# Editing a minibinder against a DUF218 domain-containing protein

The target is a DUF218 domain-containing protein from Stappiaceae: MQSRKHPQRPADAIVLLGAAVWTGGRPSPTLLRRIEHAAALYHAGAAPIIVGCGGLGNHPPAEAEVMKRELIALGVPQSAIRTEPRSRNTLENAVFSARILRREKLENTLIVSDRYHLPRAVLCFQTLGFSATGSGPGRSVSNTPLNRWLYACLRETVAYPLYLVKLRAIRKRSGI

The starting binder is: MSLKFFIYMLMKILVQALKVIAEEIGISTKKLDSIDSFLSEEARKANEGNLEEFDEMNYESKL

The predicted pose of the binder on its target:
């Protein structure tokens, strides 16, 4: 393939997907590295807006609220941040953030999560009609132990075909 | 990460997959929820005080 020689155009929005919030409202290491990746992309000019997605998990507050707090601390202006604080799984991340994206006419999306999760996440956004690409830390950047990374890859291997079916059924029910 | 913990977490992947299937065909997930809770507790015990690792992986077991 041709090597890329031109600056990439900015996406309309970064869509930041969640991970665990620990007791005391602390982001887990997984959530923190995703937040940091999104902030770095924002500061590099990859998109003018970040949509933080994720509701209440095992511990308050909602993931999106932790994202907003941490992004502000990383220098992202509050005016650039949107929160979707109700989603509880990858499909809901896509469906609920889509409402924000469509209302604001944000069509080109850059989905931020760990690399192992991006195929399933991008699939969801593409199925809902967005131009979606993924970006996120790999194992070496994340310092994630090999067994943790392999577990996540195995989970995604199981989840991806299930999501292919799930997304097709949703299109059928909606008359698409 | 102990082998026992890893096996319980792999079992949770399977249970979560079955829950997705049950939802798609419209049947109750209550028995699967009970099995999932049992596996979470056994995984927590097997992780022997590394509660933060358990908490993170248990959260991520959901699909």
């Amino acid at each position: 393939m041709q090597s890329r020689k031109h600056p990439q155009r900015p996406a309309d929005a970064i869509v930041l997907l969640g991970a665990a919030v620990w007791t005391g409202g602390r982001p887990s290491p997984t959530l923190l590295r995703r937040i940091e990746h999104a902030a770095a992309l924002y500061h590099a000019g990859a998109a003018p807006i970040i949509v933080g997605c994720g509701g209440l998990g095992n511990h308050p507050p909602a993931e999106a609220e932790v994202m907003k707090r941490e992004l502000i601390a990383l220098g992202v202006p509050q005016s650039a941040i949107r929160t979707e604080p109700r989603s509880r799984n990858t499909l809901e991340n896509a469906v609920f953030s889509a409402r924000i994206l469509r209302r604001e006419k944000l069509e080109n999306t850059l989905i931020v999560s760990d690399r192992y999760h991006l195929p399933r996440a991008v699939l969801c956004f593409q199925t809902l009609g967005f131009s979606a690409t993924g970006s996120g830390p790999g194992r070496s950047v994340s310092n994630t132990p090999l067994n943790r990374w392999l577990y996540a890859c195995l989970r995604e291997t199981v989840a991806y075909p299930l999501y292919l079916v799930k997304l097709r059924a949703i299109r059928k029910r909606s008359g698409i | 990460m102990s082998l026992k913990f890893f096996i319980y977490m792999l079992m949770k992947i399977l249970v979560q997959a079955l829950k997705v299937i049950a939802e798609e065909i419209g049947i109750s997930t209550k028995k699967l929820d009970s099995i999932d809770s049992f596996l979470s507790e056994e995984a927590r015990k097997a992780n022997e005080g590394n509660l933060e690792e358990f908490d993170e992986m248990n959260y991520e077991s959901k699909l």

All structures and outcomes here are computed predictions, and none has been measured in the lab.

1. From what the model says, Glu52Asp with Leu63Phe likely enhances binding over the starting design. At the binder's tail, Phe63 keeps leucine's contacts with the target's Arg155 and Ala159, reaches Val158 and Leu162, and adds backbone hydrogen bonds to Thr90. In the binder's third helix, Asp52 keeps the salt bridge to target Arg26 and gains a backbone hydrogen bond to Trp22. Either edit could be responsible, and both enter the reference, the best design so far.

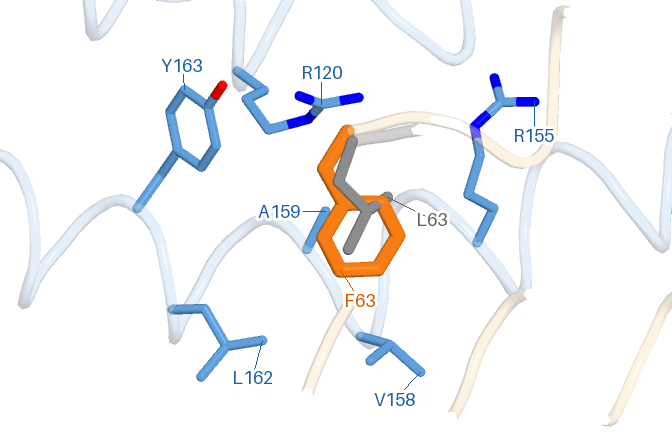
Leu63Phe near target Arg155, Val158, Ala159 and Leu162, with the old side chain gray, the new one orange and target residues blue. Dashes in these pictures mark polar contacts in a single prediction; the discussion ignores those that don't recur across predictions.

2. When it comes to Glu53Asp with Phe63Ala, predicted binding gets much worse. Binder residue 53 only grazes the target's Arg148 in either form. Ala63, however, gives up all the ring's packing and keeps just a backbone hydrogen bond to target Tyr163, making it the likelier cause.

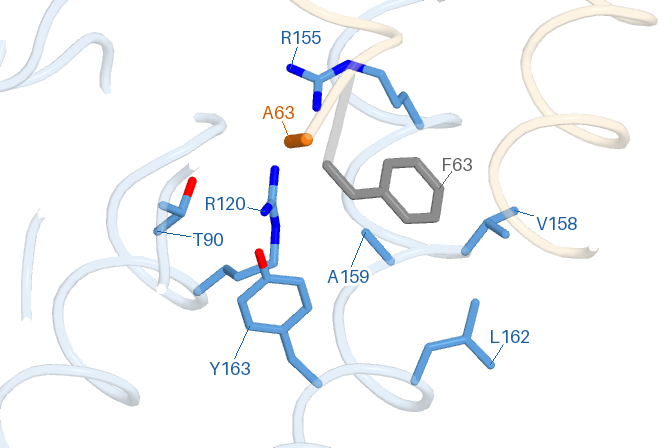
Phe63Ala beside target Thr90, Arg120, Val158 and Tyr163.

3. The Glu23Asn and Tyr59Ala mutant is predicted to bind about as tightly as the reference, which stays unchanged. In the binder's first helix, Asn23 loses a salt bridge to target Lys166. In the third, Ala59 still touches the target's Ala20 but leaves Gly18, Ala19 and Glu63. Binder Asp55 regains a hydrogen bond to target Asn58, but the contacts don't fully explain why the losses cost so little.

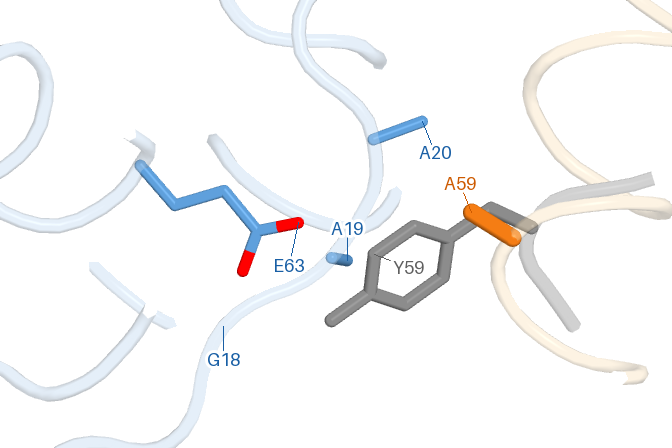
Tyr59Ala beside target Gly18, Ala19, Ala20 and Glu63.

4. The model rates Glu56Gln with Ser61Tyr, both in the third helix, as unfavorable for binding. Gln56 still hydrogen-bonds to the target's Thr30 but, being neutral, loses the salt bridge to Arg148. Tyr61 makes new contacts with target Gly55, Glu63 and Arg88. The lost charge pair may outweigh these, though the tyrosine could carry its own cost.

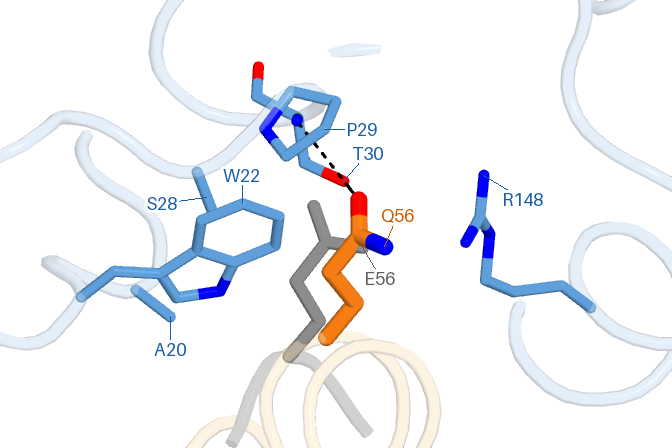
Glu56Gln near target Ser28, Pro29, Thr30 and Arg148.

5. Under Glu24Ile, predicted affinity goes up. This first-helix position trades its salt bridge with the target's Lys166 for packing against both Val165 and Lys166. Exposed salt bridges are often worth little, and covering the valine and the lysine's hydrocarbon stem probably pays better. Ile24 joins the reference.

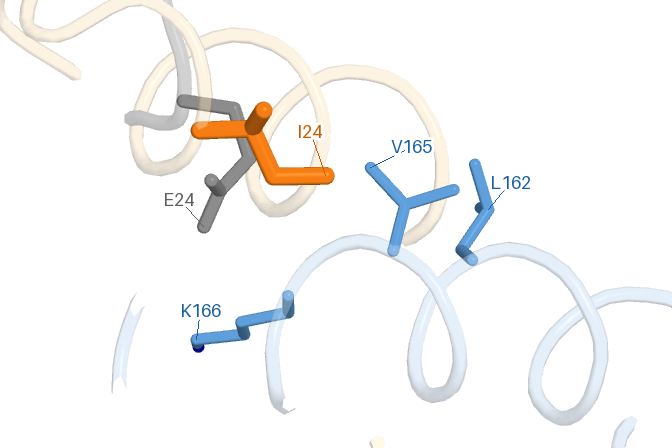
Glu24Ile beside target Leu162, Val165 and Lys166.

6. If Glu60Ala and Phe63Glu are applied, binding is expected to drop sharply. Ala60, in the third helix, forfeits salt bridges to the target's Arg34 and Arg155 and a hydrogen bond to Tyr116. The binder's new Glu63 pairs with target Arg120 and Arg155, but leaves Val158 and Ala159 and sits near the like-charged Glu156. Both edits plausibly hurt.

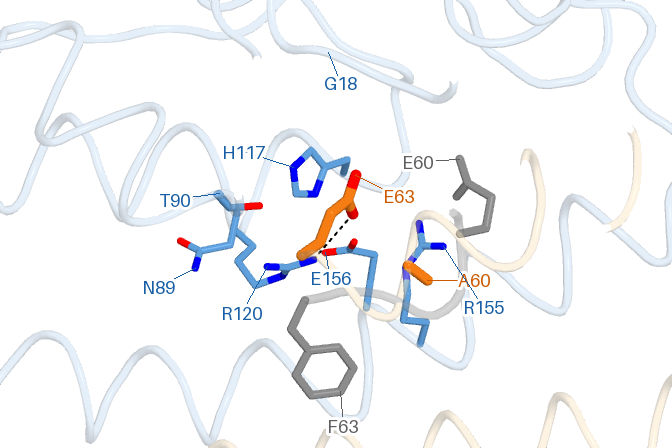
Phe63Glu and Glu60Ala near target His117, Arg120, Arg155 and Glu156.

7. According to the model, Phe63Tyr likely weakens binding a great deal. With just a hydroxyl added, the ring leaves the target's Arg155, Val158 and Ala159 for Leu162 and Tyr163, and the backbone hydrogen bonds to Thr90, Arg120 and Tyr163 give way to a link with Asn89. The original site seems unable to accommodate a polar tip on the ring.

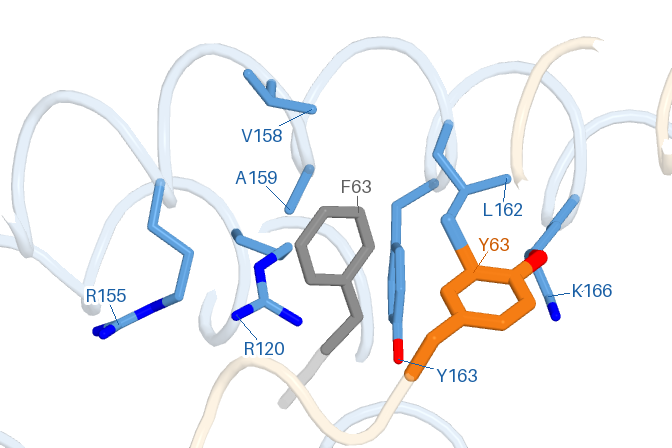
Phe63Tyr among target Arg155, Val158, Ala159, Leu162 and Tyr163.

8. With Asp55Leu, predicted binding stays about where it was. This third-helix residue exchanges a hydrogen bond to the target's His59 for packing on Trp22, Asn58 and His59. Polar and nonpolar contacts appear to serve about equally here, and the reference keeps Asp55.

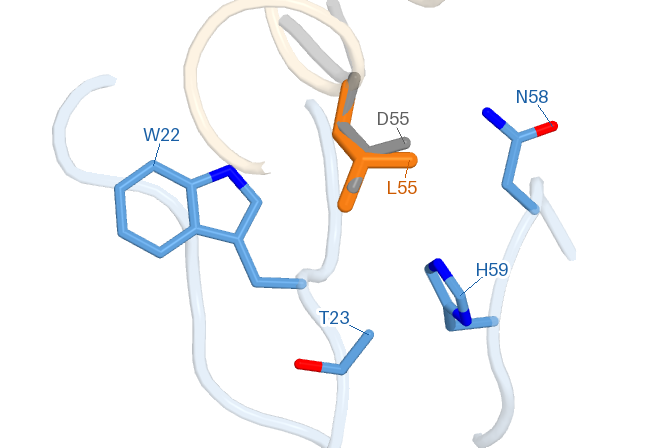
Asp55Leu beside target Trp22, Asn58 and His59.

9. The Val20Ile mutant is computed to bind about as tightly as the reference. The longer first-helix side chain still rests on the target's Leu162 and also reaches Lys166. Valine apparently covers enough of this patch already, and it stays.

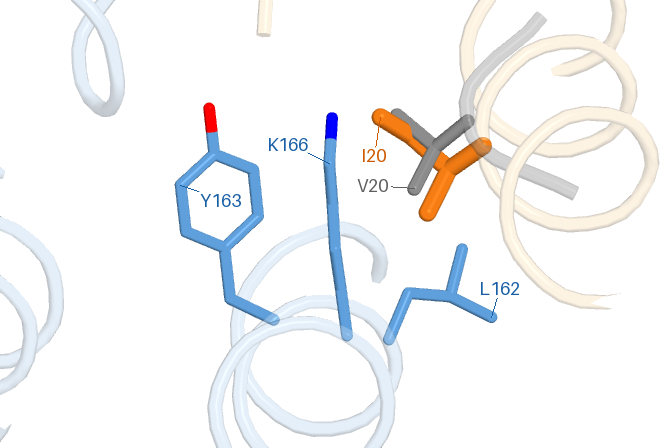
Val20Ile beside target Leu162, Tyr163 and Lys166.

10. Glu60Asn with Phe63Leu comes out unfavorable for predicted binding. Short, neutral Asn60 loses the links to the target's Arg34, Tyr116 and Arg155. Leu63 still packs on target Arg155 and Ala159 but misses Val158 and the hydrogen bonds to Thr90 and Arg120. The blame can't be divided between them.

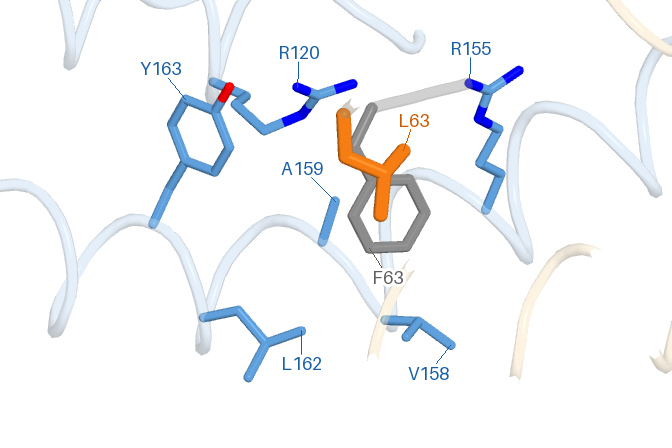
Phe63Leu near target Arg120, Arg155, Val158 and Ala159.

11. Under Ile25Leu and Tyr59Arg, modelled affinity rises. Binder residue 25 has no lasting contact with the target in either form. Arg59 retains packing on the target's Ala19 and Ala20 and a hydrogen bond to the Gly18 backbone, while replacing tyrosine's hydrogen bond to Glu63 with a salt bridge. That charge pair is the likelier source of the gain, though it isn't tested alone. Both edits enter the reference.

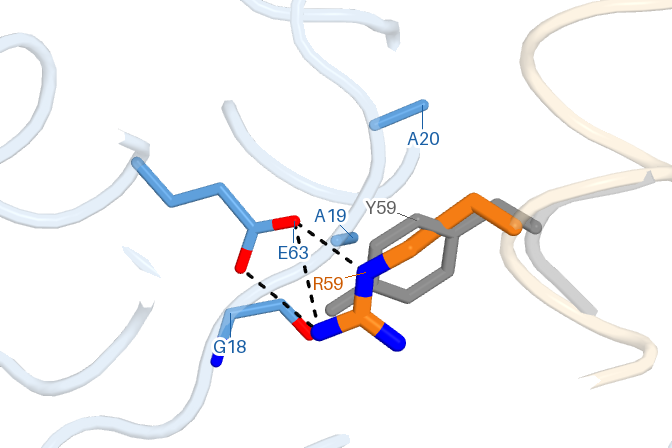
Tyr59Arg beside target Gly18, Ala19, Ala20 and Glu63.

12. If Ile13Gln and Arg59Tyr are applied, binding is predicted to go down. In the first helix, polar Gln13 hydrogen-bonds to the backbone of target Tyr151 but loses isoleucine's packing on Leu154 and Val158. Tyr59 turns the salt bridge with target Glu63 back into a hydrogen bond. Either change could account for the decline.

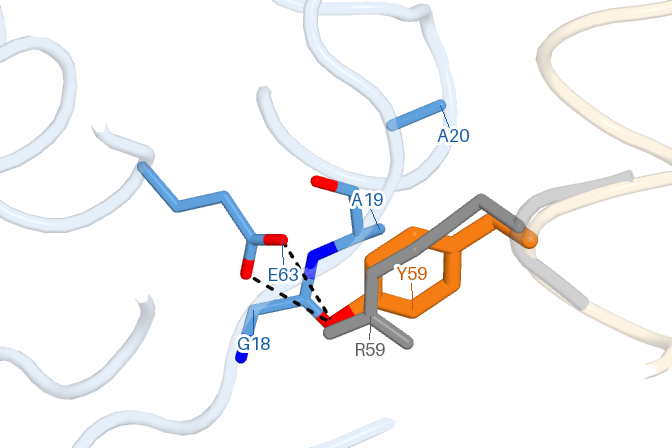
Arg59Tyr beside target Gly18, Ala19, Ala20 and Glu63.

13. The model suggests Ser61Leu has little effect on binding. The side chain's contact moves from the target's Tyr151 to Arg155, while neighboring binder Glu60 loses its hydrogen bond to target Tyr116. Gains and losses may cancel, and the reference keeps Ser61.

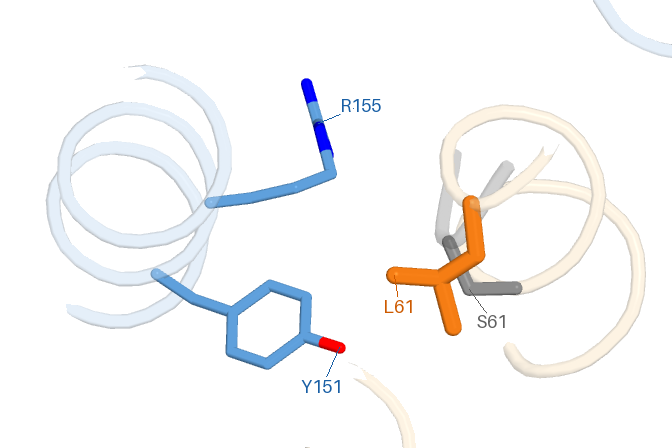
Ser61Leu beside target Tyr151 and Arg155.

14. As for Glu56Trp with Arg59Thr, predicted binding gets worse. Trp56 lies against the target's Arg148 but has neither the salt bridge to it nor the hydrogen bonds to Thr30. Thr59 only brushes target Ala19 and Tyr116, with no link to Glu63. Bulk at one position apparently can't make up for lost charge pairing at both.

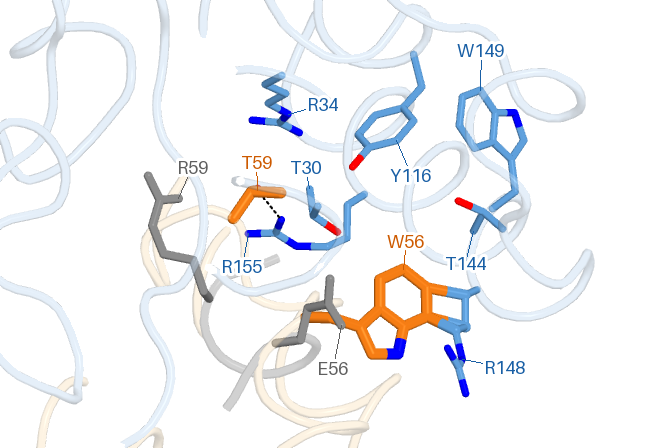
Glu56Trp and Arg59Thr near target Thr30, Arg34, Tyr116 and Arg148.

15. The Glu56Tyr and Phe63Arg mutant is predicted to bind far less tightly than the reference. Tyr56 packs on the target's Thr30 and Arg148 without glutamate's polar links. Arg63 retains only a backbone hydrogen bond to target Arg120, and the whole binder shifts on the target. A positive side chain probably sits poorly near the target's Arg120 and Arg155, though both edits may contribute.

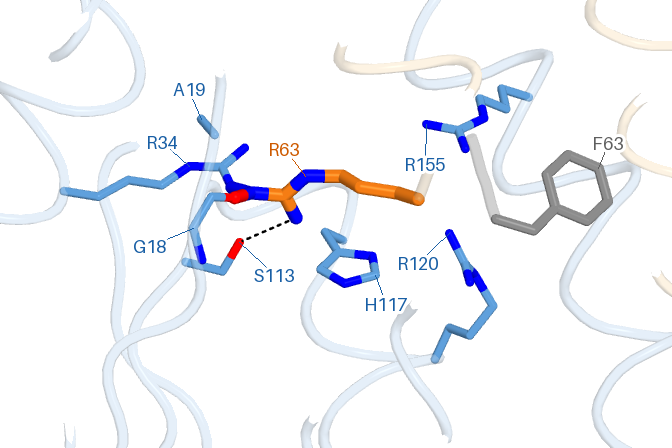
Phe63Arg near target Arg34, His117, Arg120 and Arg155.

16. Val20Ile with Phe63Met is roughly neutral for predicted binding, so neither is kept. Ile20, already neutral alone, touches the target's Leu162 and Tyr163. Met63 reproduces phenylalanine's packing on target Arg155, Val158 and Ala159, along with its backbone hydrogen bonds. This suggests that the site needs nonpolar reach more than an aromatic ring.

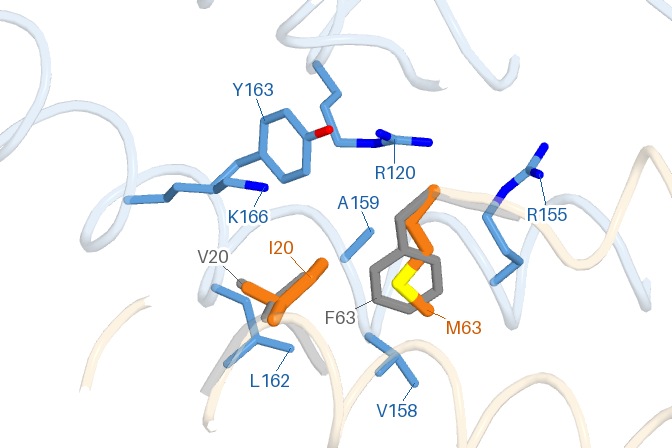
Phe63Met and Val20Ile near target Arg155, Val158, Ala159 and Leu162.

17. Under Leu10Val and Arg59Ile, computed affinity falls. The shorter Val10, in the first helix, pulls back from the target's Tyr151. Ile59 still packs on target Ala19 and Ala20 but cannot bond with Gly18 or Glu63, and binder Glu60 loses its salt bridge to target Arg155. Any of these losses could matter.

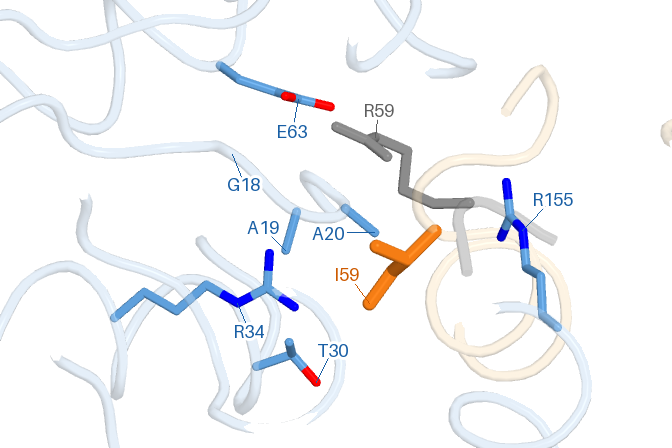
Arg59Ile near target Gly18, Ala19, Ala20 and Glu63.

The best design overall is mutant 11, which carries Glu24Ile, Ile25Leu, Glu52Asp, Tyr59Arg and Leu63Phe. It is predicted to bind far better than the starting design, with a confidently modelled interface.

Its sequence is: MSLKFFIYMLMKILVQALKVIAEILGISTKKLDSIDSFLSEEARKANEGNLDEFDEMNRESKF

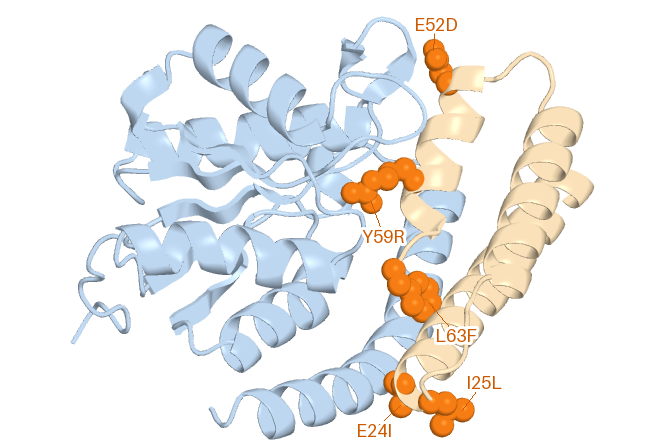
The final complex, with the target pale blue, the binder pale orange and side chains that differ from the start as orange spheres.

What does this target want? The predictions favor a long, nonpolar side chain at binder position 63, either phenylalanine or methionine, lying on the target's Arg155, Val158 and Ala159 while its backbone bonds to Thr90, Arg120 and Tyr163. Tyrosine there is strongly disfavored, as are the mutants carrying alanine or a charged side chain.

Along the first helix, the predictions favor hydrophobic packing: Leu10 and Ile13 on target Tyr151, valine or isoleucine at 20 on Leu162, and Ile24 on Val165 and Lys166. Mutants that shorten residue 10 or make residue 13 polar fare worse, though each carries a second edit.

In the third helix, they favor complementary charges: Asp52 for target Arg26, Glu56 for Arg148, Glu60 for Arg34 and Arg155, and Arg59 for Glu63. The evidence comes from paired edits, but every mutant that removes the charge at 56 or 60, or replaces Arg59, does worse. Positions 55 and 61 are more forgiving, each accepting leucine with little predicted change.